An antibody that binds a patch of mixed charged and nonpolar groups has to strip water from both kinds, and each buried charge then needs a partner. The site on this glutaredoxin domain-containing protein poses that problem, with lysine, arginine and aspartate set among hydrophobic side chains and exposed loop backbone. All structures and binding effects described here come from computation rather than experiment.

The target sequence is: MQQTVIVYTAPGCPDCAAVKQFLHERGIAFEERDISHPDVAQEAKTRYGVRIAPITVLGDAFFYGTFQDQRPKLDAALQK

The starting antibody Fv is: VH: QVQLVQSGAEVKKPGSSVKVSCKSSGGSLRNYIISWVRQAPGQGLDWMGGILTLYGYTAYAQKFQGRVTISADIFSNTAYMELNSLTSEDTAVYFCARDSIQGEIWGFDVWGQGTTVTVSS VL: QSALTQPPAVSGTPGQRVTISCSGSDSIIGGGYVNWYQQFPGTAPKLLIYSNNKRPSVVPDRFSGSKSGTSASLAISGLQSEDEAEYYCAAEKGSPLGTVFGGGTQLTVL

Folding the sequences together gives this model.
Amino acid sequence: MQQTVIVYTAPGCPDCAAVKQFLHERGIAFEERDISHPDVAQEAKTRYGVRIAPITVLGDAFFYGTFQDQRPKLDAALQK
Amino acid sequence: QVQLVQSGAEVKKPGSSVKVSCKSSGGSLRNYIISWVRQAPGQGLDWMGGILTLYGYTAYAQKFQGRVTISADIFSNTAYMELNSLTSEDTAVYFCARDSIQGEIWGFDVWGQGTTVTVSS
Amino acid sequence: QSALTQPPAVSGTPGQRVTISCSGSDSIIGGGYVNWYQQFPGTAPKLLIYSNNKRPSVVPDRFSGSKSGTSASLAISGLQSEDEAEYYCAAEKGSPLGTVFGGGTQLTVL
């Protein structure tokens, strides 16, 4: 089964850029969703209970906070 | 119970600056936006700006851009608002308020008690 | 010149239902979320309604919020003298770091 990878982002968000770069460097494709749009914000609230980008979704797991907060969790989740 | 406790009232001369503090007790500011909202006598609520404390991101209402600086120190659990070049039109009560980045309730659920700033010659 | 327009005053008598309107635009209200705040004289505001129509647990169910098109409304049923206060709608301009308040509505209970 193909794992879903989504990054919720916002305009002018340095931590969002860092998460995207982290995934890009590892060759991980992802769908980007802009949380500044109300429908996307409602989606994030309903699914994850979080209103601040970045939010990184890997299948059934999700991560939020600064890139520094997320990185060790993303590393652990992506280990082979 | 979480409380936001603000610094005491201030009387200032025109042209000076004021820095108001907002300390959280009973909970961390880490996962919150801290906003500053002022209210001039007999007037409505006026959002000045805010900070995503964990991220360090700030935004300011256009009306205050260039005169206001908002900051936070997660280690002391305190947010600050500094307003420069004061005039009598800046006489107001200044509130801090928190807004969660997660959870069910999105909005200013905890407010400081307010800090009265009086600007007079 | 708030982007959110409220009537400056409304009144009612005990037991009545009153409504307070909040008018804006598609970008602020139509596609967004509206909160309501209650403020008694000399005190800080209190969150009354969030996410258009949801209440914090401490807020009585006689307070309700709704949104239609570019307008939002706060309704107070079974009006009580203790409801005499200033009421503000608020919304976000595309970001949680972009709150806009309405001009406020003074509710008088006659």

Numbering runs sequentially along each chain. Antibody residues are labelled VH or VL, and residues without a chain label belong to the target.

At the start, CDR-H3 lies along the target loop from G49 to I52, with backbone hydrogen bonds from VH I101 to R51 and from VH G103 to G49. VH D99 and VL E92 form salt bridges with R51. Nearby, VH Y55 packs against I52, G65 and T66, VH Y57 hydrogen-bonds to D15, and VH R30 pairs with D69. Each round is compared with the reference, the best design up to that point.

The first round makes the CDR-H3 mutation VH Q102A, which scores above the starting design. The glutamine hydrogen-bonds to Y64 and lies against it, whereas the alanine touches both Y64 and V50. VH W106 also gains contact with G49, and VL Y33 with K45. A snug methyl group may be worth more here than a hydrogen bond from a flexible side chain. This design becomes the reference.

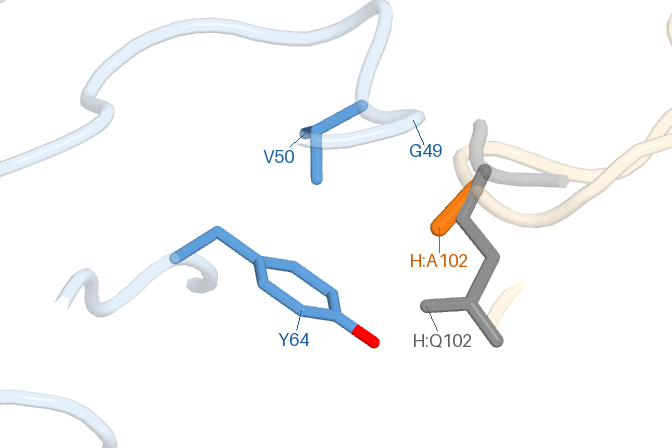
VH Q102A beside target G49, V50 and Y64, with the old side chain in gray, the new one in orange and target residues in blue. Here and below, any dashes link polar atoms that lie close in one sampled model; the text follows the consensus of the predictions, so the two can differ.

Round two combines VH A102Q with VL I28N and ranks worse. The glutamine recovers its hydrogen bond to Y64 but gives up V50, while VL 28 has no lasting target contact in either form. This agrees with the first round, although the VL mutation may contribute. Neither is kept.

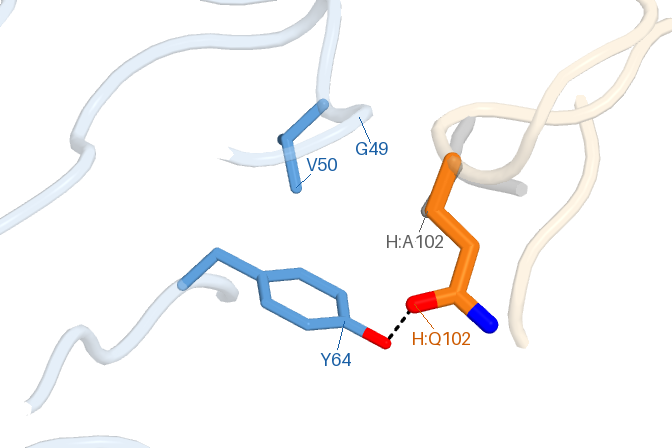
VH A102Q with target G49, V50 and Y64.

With VH T53V and VH W106F, round three is predicted to bind more tightly, and both mutations enter the reference. VH 53, in CDR-H2, stays clear of the target. The phenylalanine keeps the tryptophan's contacts with K45 and R51 but not those with G49 and V50, and VL Y33 stops packing against Q42. A smaller ring evidently can still cover the long basic side chains, but the contacts do not explain the gain or assign it to either mutation.

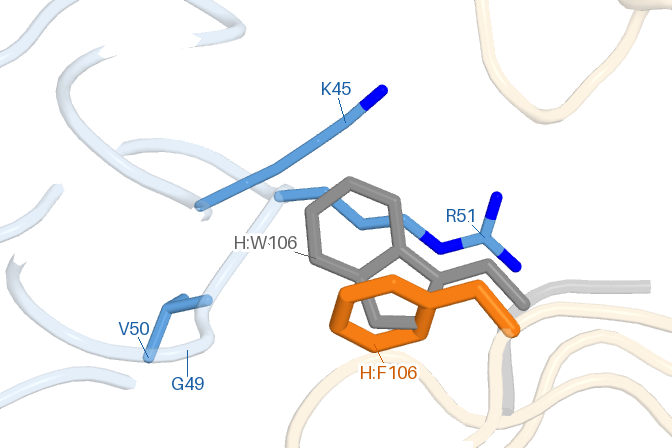
VH W106F with target K45, G49, V50 and R51.

Round four tries VL L97I in CDR-L3, and predicted affinity is essentially unchanged. Neither isomer holds a contact with the target. Elsewhere, gains for VL Y33 at Q42 and VL E92 at K45 accompany losses for VH Y57 at P14 and VL P96 at R51. The reference stands.

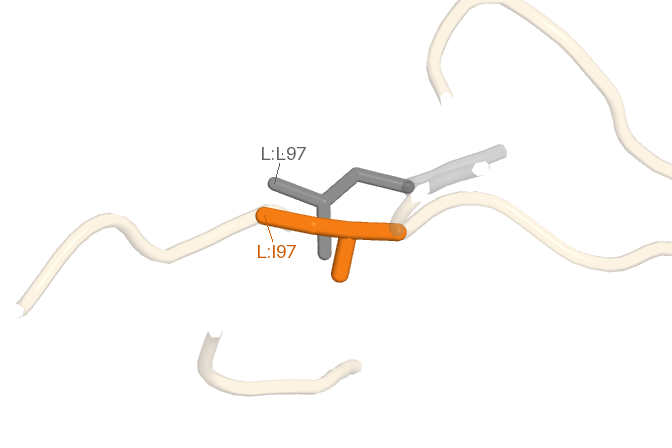
VL L97I, with no target residue near enough to be drawn.

Round five brings together VH L52V, VL G32Y and VL L97I, and it ranks better. The shorter VH V52 still packs against I52, which VL I97 just grazes. In CDR-L1, the tyrosine reaches P38, which the glycine did not engage. Contacts around R51 also shift: VH I33 and the VL K93 backbone engage it, while VH S100 and VL P96 let go. An aromatic ring against proline is a plausible source of the gain, but it is not tested alone. All three mutations are carried forward.

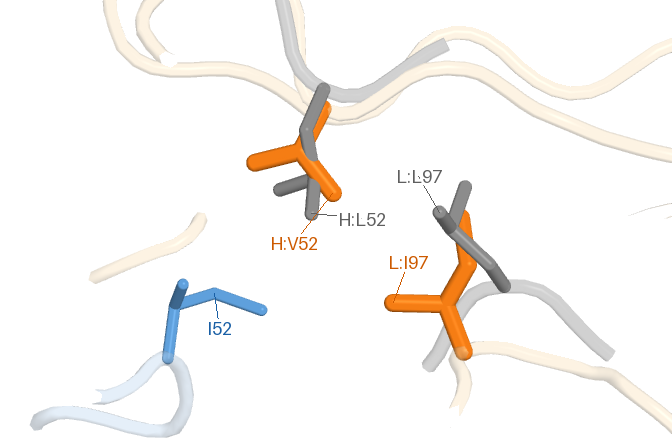
VH L52V and VL L97I near target I52.

VH L54Q and VL Y32F follow in round six, where predicted affinity is higher. The CDR-H2 leucine lies against T66, whereas the glutamine hydrogen-bonds to D69. VL F32 keeps the contact with P38, so that contact needs no hydroxyl. The credit cannot be divided, and both join the reference.

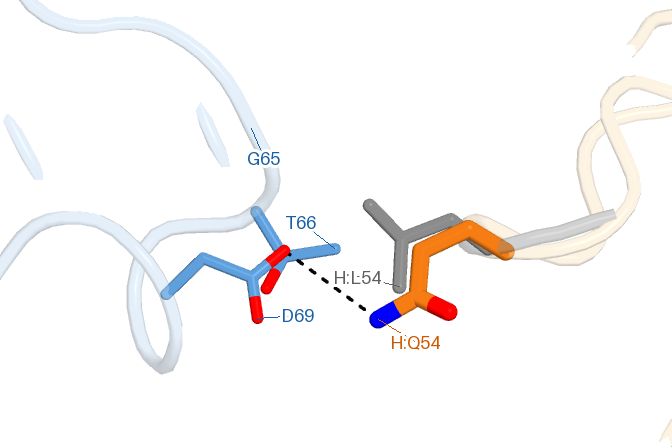
VH L54Q with target G65, T66 and D69.

In round seven, VL G94D scores above the reference and replaces it. The CDR-L3 glycine only brushes R51 and I52, but the aspartate rests against A41 and K45 and forms salt bridges with both K45 and R51. VL E92 loses its own bridge to R51, and VL Y33 gains a hydrogen bond to Q42. The likely benefit is a carboxylate placed where it can serve both positive charges.

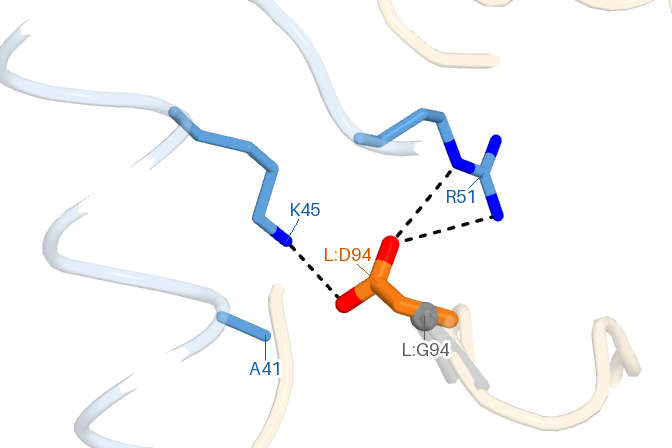
VL G94D with target A41, K45 and R51.

Round eight introduces VH D99P, and the design is predicted to bind much more weakly. The salt bridge to R51 disappears, the proline finds no stable contact, and the antibody adopts a different pose. Proline both removes the charge and constrains the backbone at the base of CDR-H3, and either effect could be responsible. The mutation is dropped.

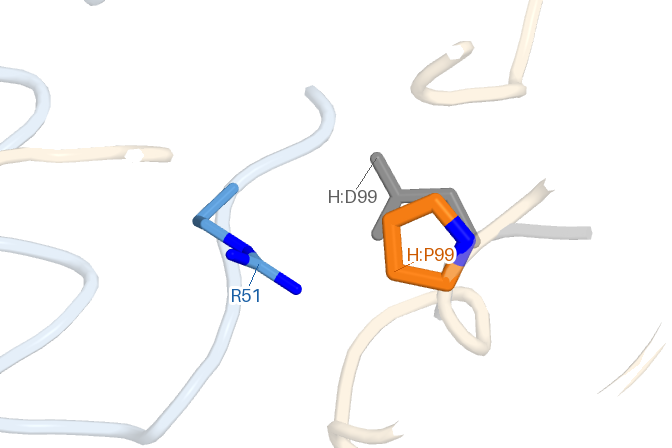
VH D99P near target R51.

VH I101Y, in round nine, ranks far worse and is set aside. The tyrosine preserves the backbone hydrogen bond to R51 and the packing against I52, and even reaches Y64. Its neighbours, however, lose contacts: VH I33 with R51, VH V52 with I52 and VH A102 with V50. New polar contacts to R51 and K45 do not compensate, which suggests that the large ring disrupts a closely fitted region.

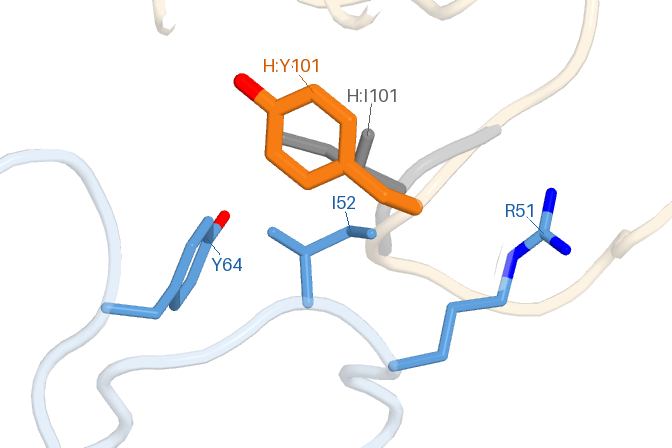
VH I101Y with target R51, I52 and Y64.

Round ten tests VH D99E, which scores about level with the reference. Glutamate makes the same salt bridge with R51 as aspartate, so the position appears to tolerate an extra methylene when the charge is retained. The reference keeps its aspartate.

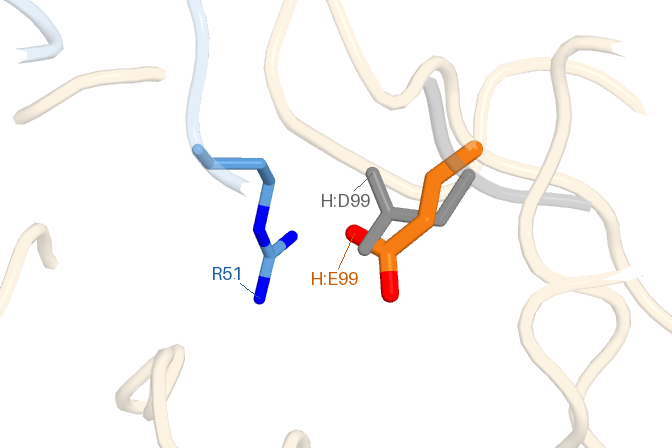
VH D99E beside target R51.

For round eleven, the mutations are VH A102F, VH F106L and VL G31I, and predicted affinity is much lower. VH F102 touches the same V50 and Y64 as alanine, and VL I31 makes fuller contact with P38 than glycine. VH L106, though, loses K45 and only skims G49 and R51, while VH Y57 loses its hydrogen bond to the D15 backbone. Crowding at VH 102 and poor coverage at VH 106 are both possible causes. None of the three is retained.

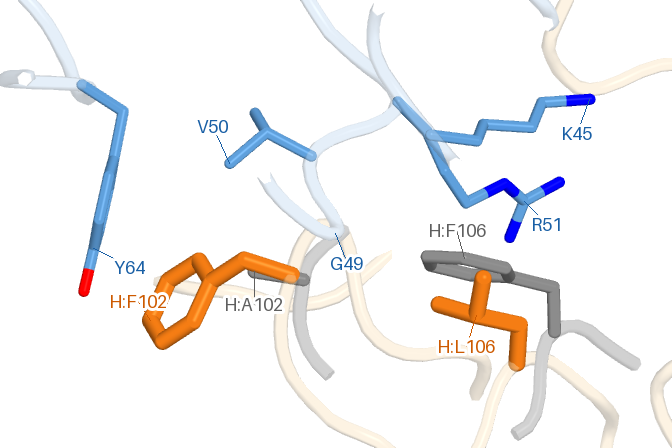
VH A102F and VH F106L with target K45, G49, V50, R51 and Y64.

Round twelve makes VH F106D alone, and it scores below the reference. The aspartate forms salt bridges with K45 and R51, but the ring's packing against K45 and G49 is gone, and VH I33 and VL K93 lose R51. With VH D99 and VL D94 already pairing with these charges, another carboxylate may not repay the cost of shedding its water. Phenylalanine stays.

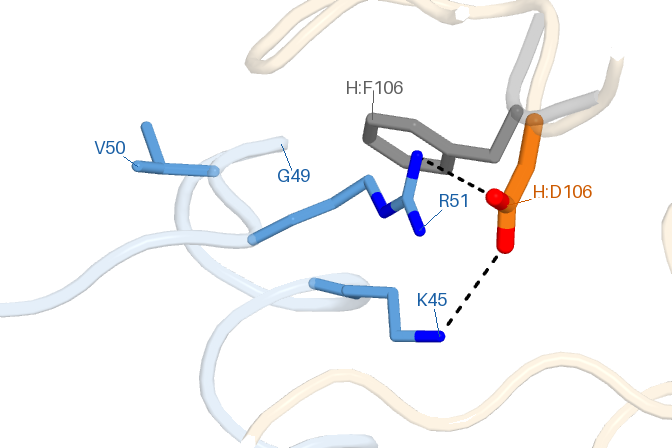
VH F106D with target K45, G49, V50 and R51.

Pairing VH F106E with VL S95F in round thirteen gives a design predicted to bind more weakly, and neither is adopted. The glutamate bridges to K45 but replaces none of the ring's packing. VL F95 keeps the serine's contact with S36 and exchanges I35 for A10 and P11. The result fits a preference for a ring at VH 106, though the effect of VL S95F is not separated.

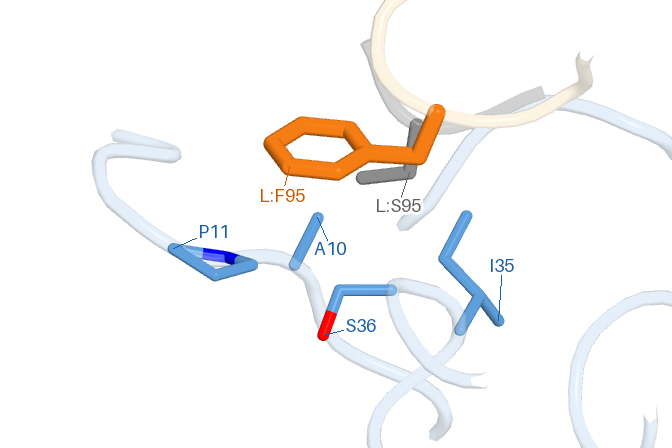
VL S95F with target A10, P11, I35 and S36.

Round fourteen, with VH Y57F, VL G31R and VL D94T, ranks far worse. Without its hydroxyl, VH 57 loses the hydrogen bonds to the D15 side chain and backbone, along with its packing against C13 and P14. The threonine gives up the aspartate's salt bridges and makes no steady contact. VL R31 settles against P38 and VL E92 regains R51, apparently too little to offset the loss of two polar anchors whose separate costs are unknown. The reference is unchanged.

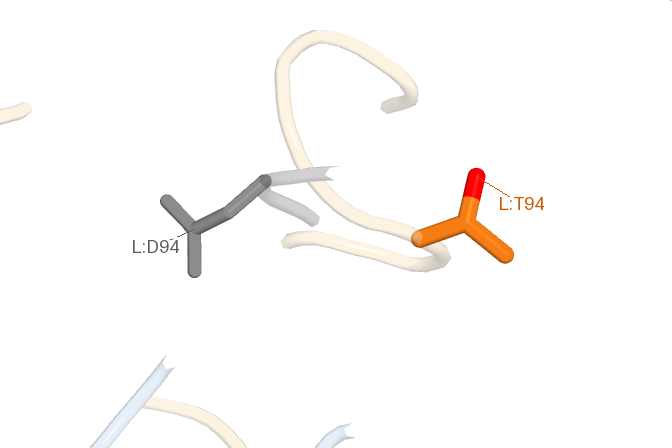
VL D94T, with the old binder laid onto the new pose and no target residue near enough to be drawn.

In round fifteen, the CDR-H1 mutation VH I33G scores far below the reference and is discarded. The isoleucine packs against R51, but the glycine variant cannot be placed reliably on the target, so its contacts are unknown. Removing the side chain may leave a cavity beside the arginine or loosen the surrounding loops.

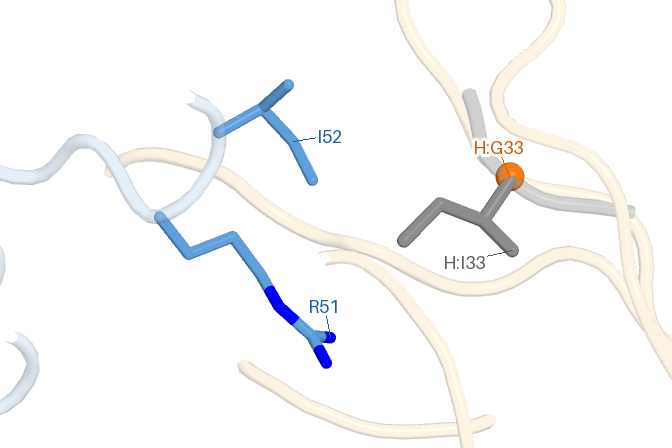
VH I33G laid onto the earlier design's pose, near target R51 and I52.

The best design is the one from round seven. It ranks far better than the start and has a confidently modelled interface, carrying VH L52V, T53V, L54Q, Q102A and W106F with VL G32F, G94D and L97I.

Its sequence is: VH: QVQLVQSGAEVKKPGSSVKVSCKSSGGSLRNYIISWVRQAPGQGLDWMGGIVVQYGYTAYAQKFQGRVTISADIFSNTAYMELNSLTSEDTAVYFCARDSIAGEIFGFDVWGQGTTVTVSS VL: QSALTQPPAVSGTPGQRVTISCSGSDSIIGGFYVNWYQQFPGTAPKLLIYSNNKRPSVVPDRFSGSKSGTSASLAISGLQSEDEAEYYCAAEKDSPIGTVFGGGTQLTVL

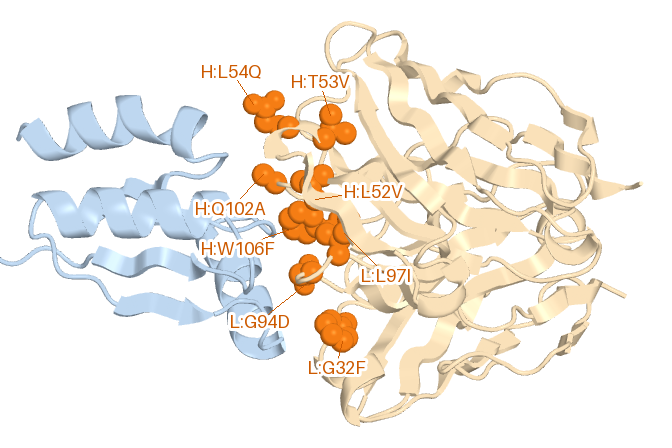
The whole final complex, with the target in pale blue, the antibody in pale orange and side chains that differ from the start as orange spheres.

For this target, the predictions favor a binder organized around R51 and K45, with both charge pairing and nonpolar cover. That means an aspartate or glutamate at VH 99, an aspartate at VL 94, an aromatic ring at VH 106 and a hydrophobic side chain such as isoleucine at VH 33. Along target G49 to I52, they favor intact backbone hydrogen bonds and modest aliphatic side chains, with isoleucine at VH 101 and alanine at VH 102. Support is less direct for the VH Y57 hydroxyl at D15, a ring at VL 32 against P38 and a glutamine at VH 54 near D69, since these change only alongside other mutations. The predictions argue against proline at VH 99, a bulky ring at VH 101, glycine at VH 33 and trading the VH 106 ring for another acid, even one that makes salt bridges.